# Interface substitutions in a minibinder against a DUF4286 protein

The starting design is a 78-residue minibinder set against a DUF4286 domain-containing protein from Flavobacteriales. Its fourth strand pairs with a target strand, while the following loop and helix lie across the neighbouring surface. All structures and binding effects described here are computed, not measured.

Target sequence: MFIHNITTNVDESVVNDWLDWMHQTQIPAIMETGKFLSVKLCEVLVKEDLGGVTFAVQLTAETKEKLSSYLTDHSYKFKEAEMKLFNGKFGTFTTELKVISEYNH

Starting design: MSDSSLEIILSEEITDDDGDKYRLVLYKIGPNSAKVRIYDEDGNLAMRARLEWSGDQLEQILAVFKEIALEYLEARKR

A model of the two together, with the target as the first chain:
């Protein structure tokens, strides 16, 4: 399994609007692509007060091919949608992860 | 596209809590996007990510990235 990890710092003035939009519109639309098994939306507990609120969106794909297909064919539309609504109020960085193991109790 | 063909926006030295030094480099890939790479003092790639921002938020997201990156690099040594 592979994780597309998206870390976004959101300006305090729009955090509630951004979260509402993520829950109601963006995450449902990303899942509709059929490329991901699941998503986790988390707040990143940063050590320093750097301003804004930092979130991690973890999109889990079953295969690298599905993740690559999403990145090539779909991701730009979701980036444009975020820019249209929240321009000047956020920054993001992305990392690609391969799941090596998962342990459960 | 290879990193050697990309414009460098920023190159700076960053230091972790143990005093170890790294070279952080931003390579421009668009008006509001960059590749970020962190090299250790031997010049080996220690971390990479893709950075995107809106408006004037580059400095803000870079500060967040540095904190997360340095925590990871410190933890990996132990």
């Amino acid at each position: 399994m592979f994780i597309h990890n998206i870390t976004t710092n959101v300006d305090e003035s729009v955090v509630n609007d951004w979260l509402d939009w993520m829950h109601q519109t963006q995450i449902p639309a990303i899942m509709e692509t059929g490329k991901f098994l699941s998503v986790k939306l988390c707040e990143v507990l940063v050590k320093e007060d750097l301003g804004g609120v930092t979130f991690a969106v973890q999109l889990t794909a079953e295969t690298k091919e599905k993740l690559s297909s999403y990145l090539t064919d779909h991701s730009y539309k979701f980036k444009e949608a975020e820019m249209k609504l929240f321009n000047g109020k956020f920054g993001t960085f992305t990392t690609e992860l391969k799941v090596i193991s998962e342990y459960n109790h | 596209m290879s990193d050697s063909s990309l414009e460098i926006i920023l190159s700076e030295e960053i230091t972790d809590d143990d005093g170890d030094k790294y070279r952080l480099v931003l390579y421009k890939i668009g008006p509001n996007s960059a590749k970020v790479r962190i090299y250790d003092e031997d010049g080996n790639l220690a971390m990479r990510a893709r950075l995107e921002w809106s408006g004037d938020q580059l400095e803000q997201i870079l500060a967040v990235f540095k904190e997360i990156a340095l925590e990871y690099l410190e933890a990996r040594k132990r």

Binder R50, E52 and S54 form backbone hydrogen bonds with target T94, T92 and F90, respectively. Binder L51, I61, F65 and I68 gather around target F93, and farther along the helix, binder E67 and E71 meet the loop bearing target K47. Each variant is made from, and compared with, the best design so far.

## The helix and the target's loops

The first variant combines I61K and E67Y. Binder I61 rests against target G91, T92 and F93, while binder E67 lies along target V46, K47, E48 and L50 and hydrogen-bonds to that loop's backbone. The pair is predicted to be advantageous and is carried forward. K61 forms a salt bridge with target D11, hydrogen-bonds to target N9 and lies against target F90 and G91. Y67 keeps most of the loop packing without the hydrogen bonds. Binder V36, M47 and A49 now touch target F93, and binder L51 leaves it. Lysine plausibly suits its polar surroundings, but this variant cannot separate the substitutions.

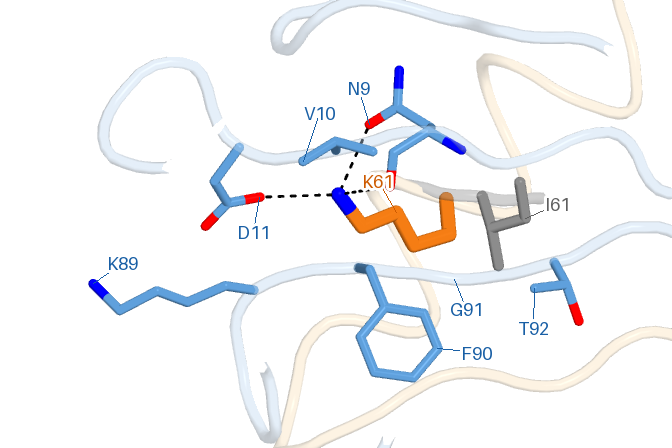
I61K near target N9, D11, F90 and G91, with the old side chain gray, the new one orange and target residues blue. These views use one predicted model apiece and draw its polar contacts as dashes; only those that persist from model to model count as bonds in the text.

Y67A removes the binder ring lying against target V46, E48 and L50. The prediction is advantageous, and alanine is kept. A67 only grazes target L50, while binder D17 gains a salt bridge with target K47 and binder E71 packs against that lysine. Removing bulk may let the target loop settle against other partners.

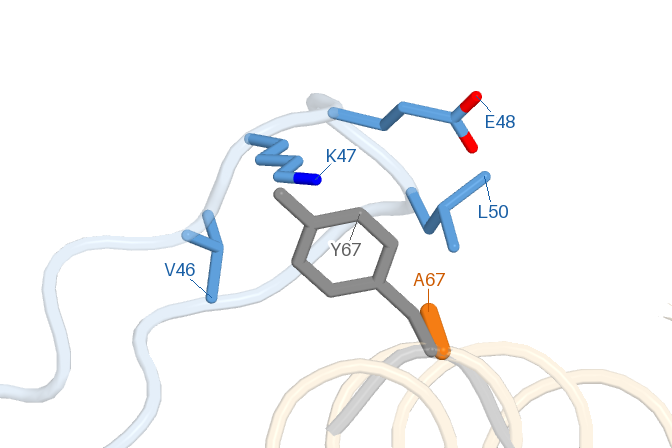
Y67A beside target V46, K47, E48 and L50.

## The paired strands and adjoining helix

E52D shortens a binder side chain that packs against target K79, forms a salt bridge with it and hydrogen-bonds to target T92. It is predicted to be tolerated, with no clear gain, so glutamate stays. D52 retains only the backbone bond to target T92, suggesting that strand pairing matters more here than side-chain contacts.

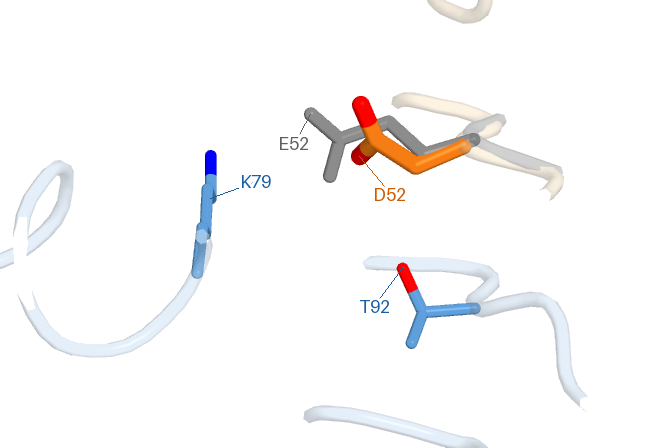
E52D with target K79 and T92.

A49S adds a hydroxyl to the binder methyl group touching target F93. The predicted effect is severely damaging. S49 hydrogen-bonds to the backbone of target T94 but leaves target F93, as do binder V36 and M47. A polar group probably fits poorly in this nonpolar cluster.

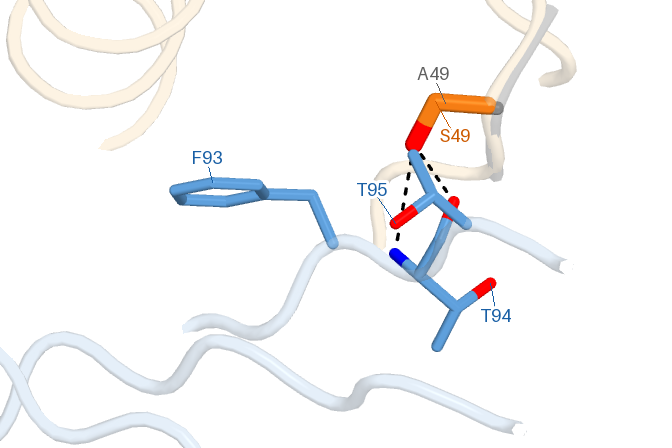
A49S near target F93, T94 and T95.

K61I restores the binder's original isoleucine in place of the lysine that engages target N9, D11, F90 and G91. This reversal is predicted to be damaging. I61 returns to target G91, T92 and F93, while binder V36 and M47 lose target F93 and binder D17 loses its salt bridge. The comparison isolates a benefit from lysine, probably through its polar contacts and the packing that accompanies them.

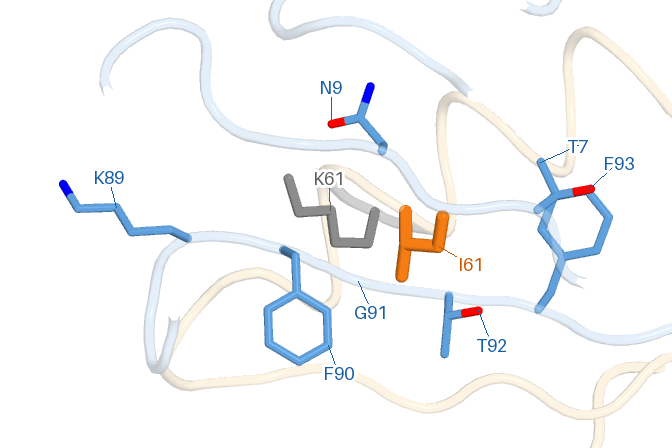
K61I among target N9, F90, G91, T92 and F93.

A49V puts a branched, nonpolar side chain where binder alanine meets target F93. It is predicted to be strongly damaging. V49 touches target T95 instead, and binder V36 and M47 again lose target F93. Since serine also fares badly, the position appears to need a side chain that is both small and nonpolar.

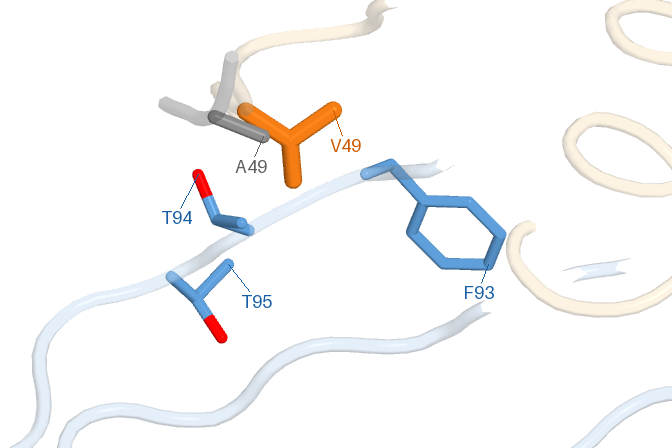
A49V beside target F93, T94 and T95.

## The helix face near target N9

Q60R is combined with K61I. Binder Q60 hydrogen-bonds to the backbone of target L50 and G51, and binder K61 engages target N9 and D11. Together the substitutions are predicted to be damaging. R60 forms salt bridges with target D11 and E12, while I61 packs against target G91, T92 and F93. Moving the positive charge next door apparently does not make up for losing the lysine.

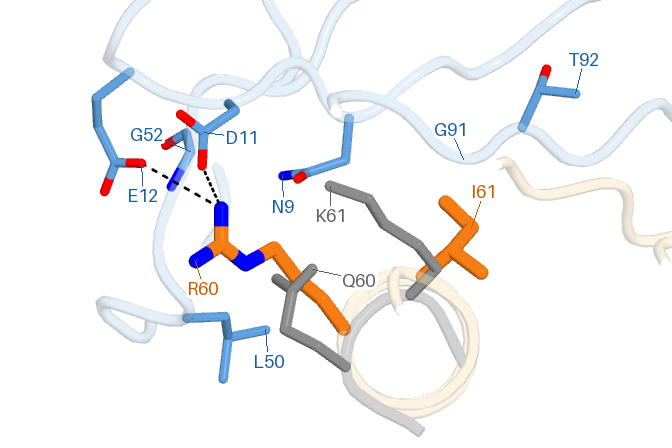
Q60R and K61I near target N9, D11, E12, G91 and T92.

Q60K alone replaces the binder amide that bonds to the backbone of target L50 and G51. The prediction is that it is tolerated, with little change, and it is not adopted. K60 trades those bonds for a salt bridge with target D11, while binder K61 loses its bond to the backbone of target N9. Gains and losses may roughly cancel.

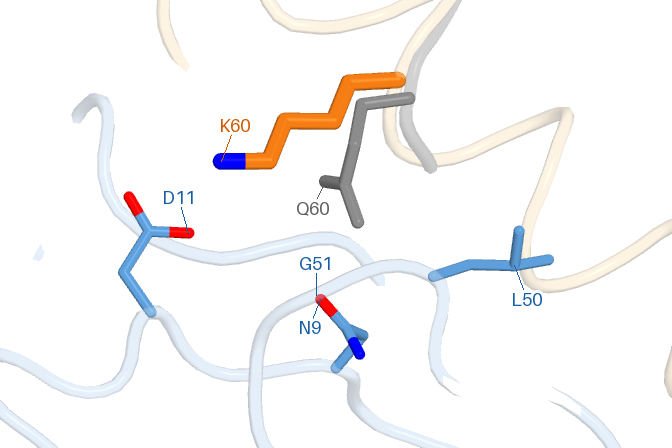
Q60K with target N9, D11, L50 and G51.

V64T exchanges a methyl for a hydroxyl where the binder touches target N9 and L50. A damaging effect is predicted. T64 keeps target N9 but loses target L50, and binder Q60 and K61 both lose hydrogen bonds to the target backbone. The leucine likely needs a nonpolar partner here.

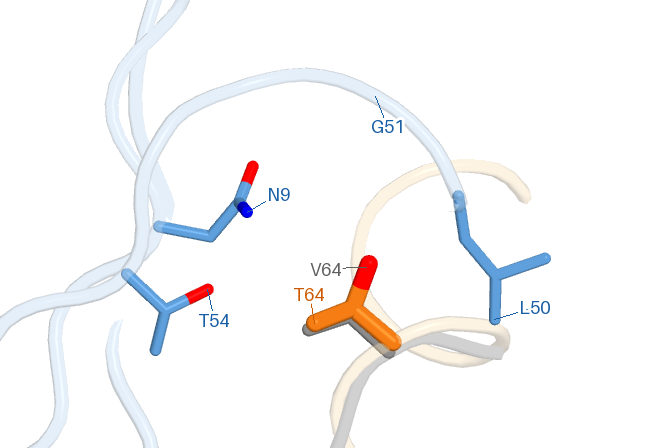
V64T near target N9, L50, G51 and T54.

K61Y places an aromatic ring where binder lysine contacts target N9, D11, F90 and G91. This variant is predicted to be damaging. Y61 packs against the same residues except D11 and hydrogen-bonds to the backbone of target F90, but the salt bridge and the bonds to target N9 disappear. Packing seems insufficient to replace those polar interactions.

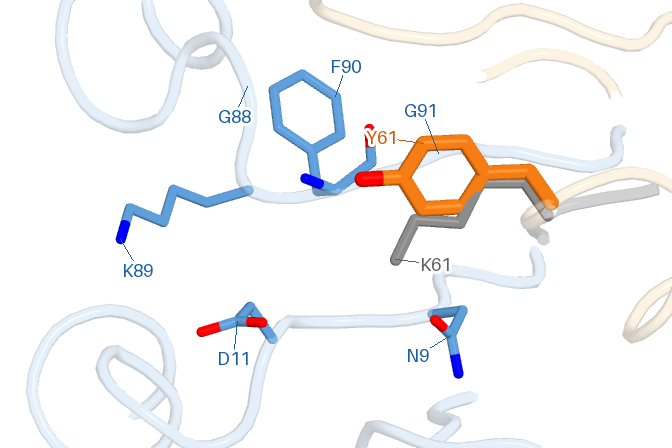
K61Y among target N9, D11, F90 and G91.

## The connecting loop and neighbouring packing

R50A and S54Y are introduced together. Binder R50 pairs with target T94 through its backbone and sits near the like charge of target K79. Binder S54 nestles against target M83, N87 and F90, hydrogen-bonding to the backbone of target G88, K89 and F90. The combination is predicted to be damaging. A50 preserves the pairing and removes the charge, whereas Y54 touches target M83 and F90 without any hydrogen bonds. Losing the serine's bonds is a plausible cause, although neither substitution is tested alone.

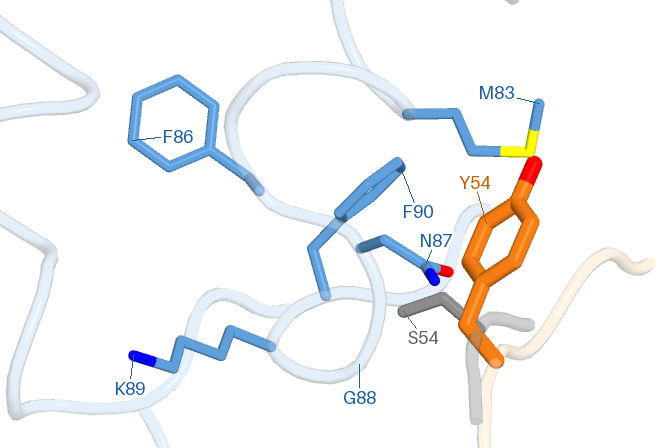
S54Y near target M83, N87, G88, K89 and F90.

F65Y adds a hydroxyl to the binder ring that lies against target T7, T8, N9, G91, T92 and F93. The outcome is predicted to be severely damaging. Y65 retains only target F93, which loses contact with binder V36, M47 and A49. This closely packed site probably cannot accommodate the extra polar group.

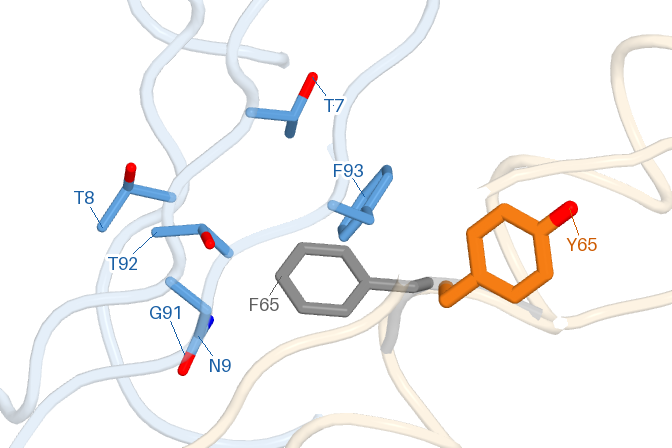
F65Y with target T7, N9, G91, T92 and F93.

Q57N shortens the binder loop residue that hydrogen-bonds to target D11 and the backbone of target G88. It is predicted to be advantageous and joins the best design so far. N57 gives up target D11 and bonds to the backbone of both target G88 and F90. The shorter amide may fit this stretch better, with less flexibility to lose on binding.

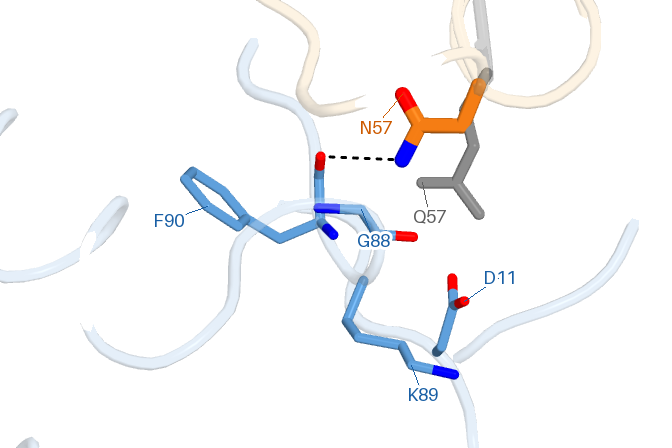
Q57N beside target D11, G88, K89 and F90.

S54W and K61W replace the binder serine bonded to the backbone of target G88 through F90 and the binder lysine bonded to target N9 and D11. The prediction for the pair is strongly damaging. W54 lies along target G88 through G91, and W61 touches target N9 and G91, but neither keeps its polar contacts. Binder V36, M47 and A49 also leave target F93. The large rings probably disturb the fit, though their separate effects are unknown.

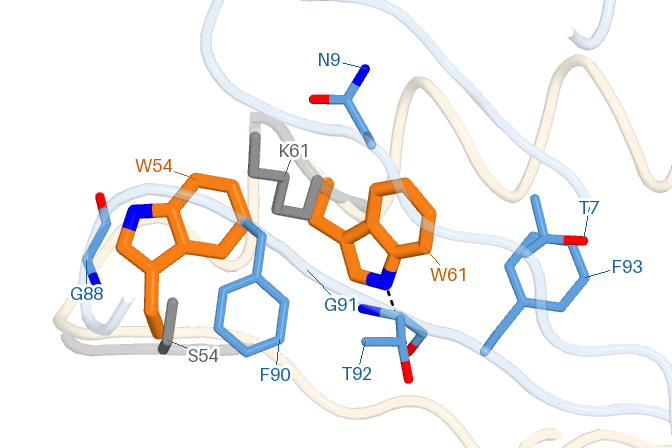
S54W and K61W near target N9, G88, F90, G91 and F93.

## The strand face and charged contacts

M47I is paired with E52D. Binder M47 touches target F93, and binder E52 contacts target K79 and T92. The variant is predicted to be tolerated, with essentially no change, and is not retained. I47 makes only marginal contact with target F93, and D52 again keeps just its backbone bond. Methionine thus appears less critical to the cluster than binder A49.

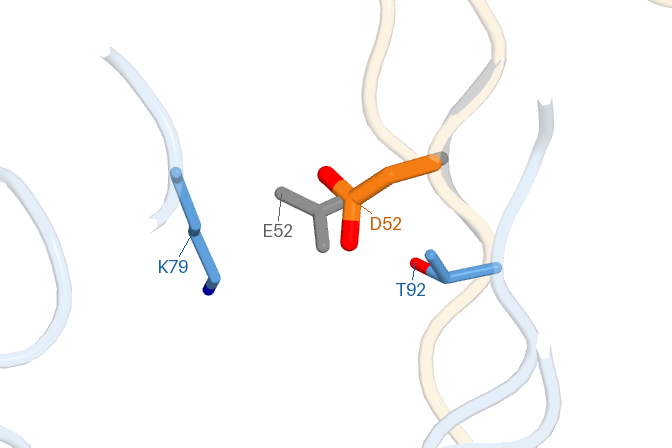
E52D beside target K79 and T92.

K61R preserves the positive charge at the binder position contacting target N9, D11, F90 and G91. It is predicted to be damaging. R61 keeps all these contacts and adds a bond to the backbone of target K89, so its own contacts do not explain the result. Elsewhere, binder D17 and Q60 lose their polar links to the target, hinting that the larger group shifts the fit.

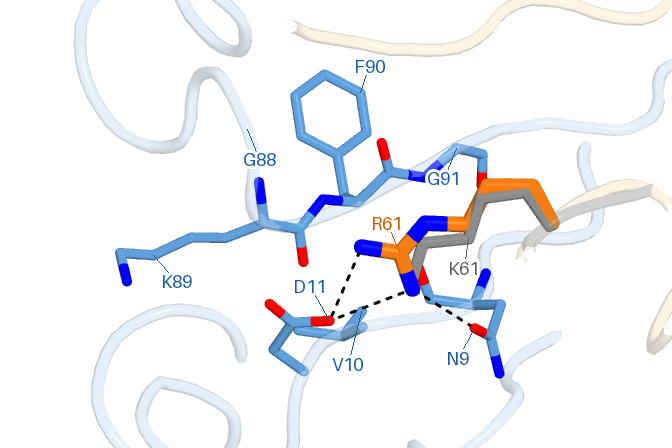
K61R with target N9, D11, K89, F90 and G91.

A49Q introduces a long, polar side chain where binder alanine touches target F93. A strongly damaging effect is predicted. Q49 contacts target T95 instead, while binder M47 loses target F93, binder V64 loses target L50 and binder F65 loses target N9. This is consistent with a tight, nonpolar space at position 49.

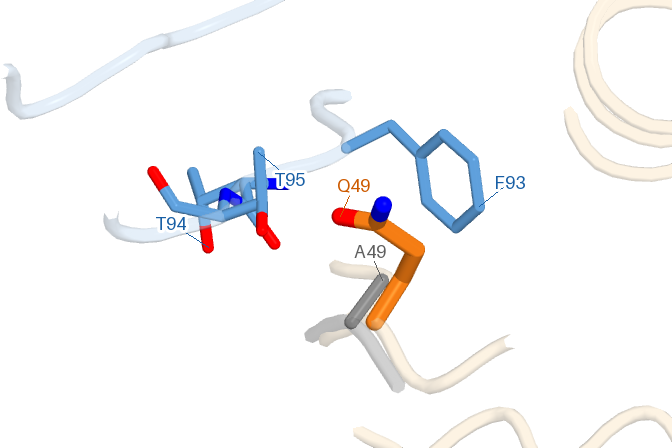
A49Q near target F93, T94 and T95.

D17E lengthens the binder side chain that forms a salt bridge with target K47. It is predicted to be tolerated, leaving binding about the same, and aspartate stays. E17 maintains the bridge, suggesting that either length can reach the flexible lysine.

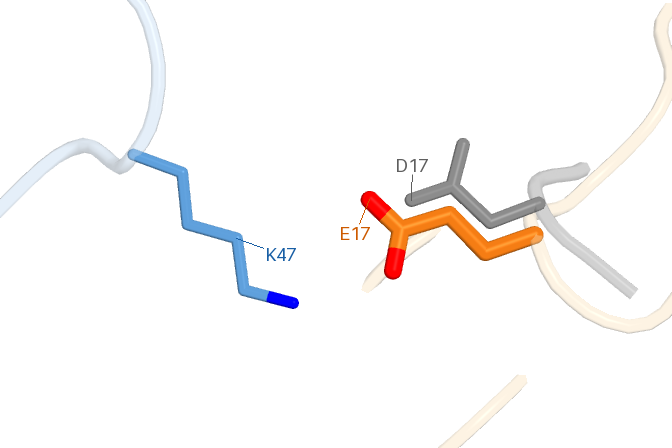
D17E with target K47.

## What the target wants from a binder

The best design overall carries Q57N, I61K and E67A relative to the start. Its interface is modelled with confidence, and the combined change is predicted to be strongly advantageous.

Final design: MSDSSLEIILSEEITDDDGDKYRLVLYKIGPNSAKVRIYDEDGNLAMRARLEWSGDNLEQKLAVFKAIALEYLEARKR

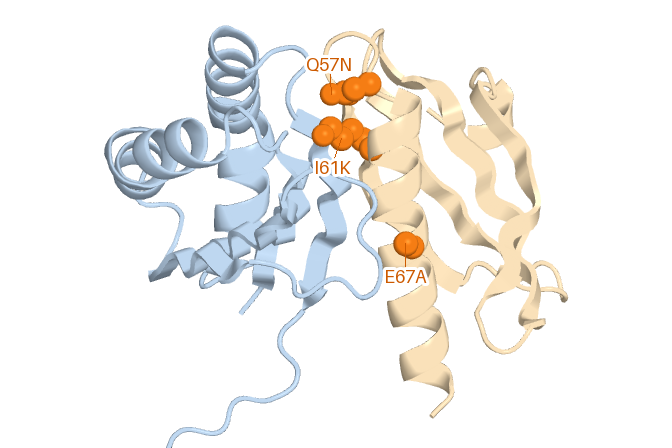
The final complex, with the target pale blue, the binder pale orange and side chains that differ from the start as orange spheres.

The predictions favor a binder strand paired with target F90, T92 and T94, beside close, nonpolar packing around target F93. Binder A49 and F65 are the most sensitive single positions tested: the first needs to stay small and nonpolar, and the second needs a ring without a hydroxyl. Nonpolar V64 suits target L50.

Around this core, the predictions favor lysine at binder position 61 to engage target N9 and D11, and a short amide at 57 to meet the backbone of target G88 and F90. Serine at 54 appears worth keeping, although its replacements are tested only in combination. Alanine is preferred to tyrosine at 67, where it may leave room for target K47 to reach an acidic binder residue at 17. Binder positions 17, 47, 52 and 60 tolerate the modest changes tried.

The predictions argue against added bulk or polarity at binder positions 49 and 65, a hydroxyl at 64, and large rings at 54 and 61. Even arginine, with the same charge, is not expected to stand in for the lysine at 61.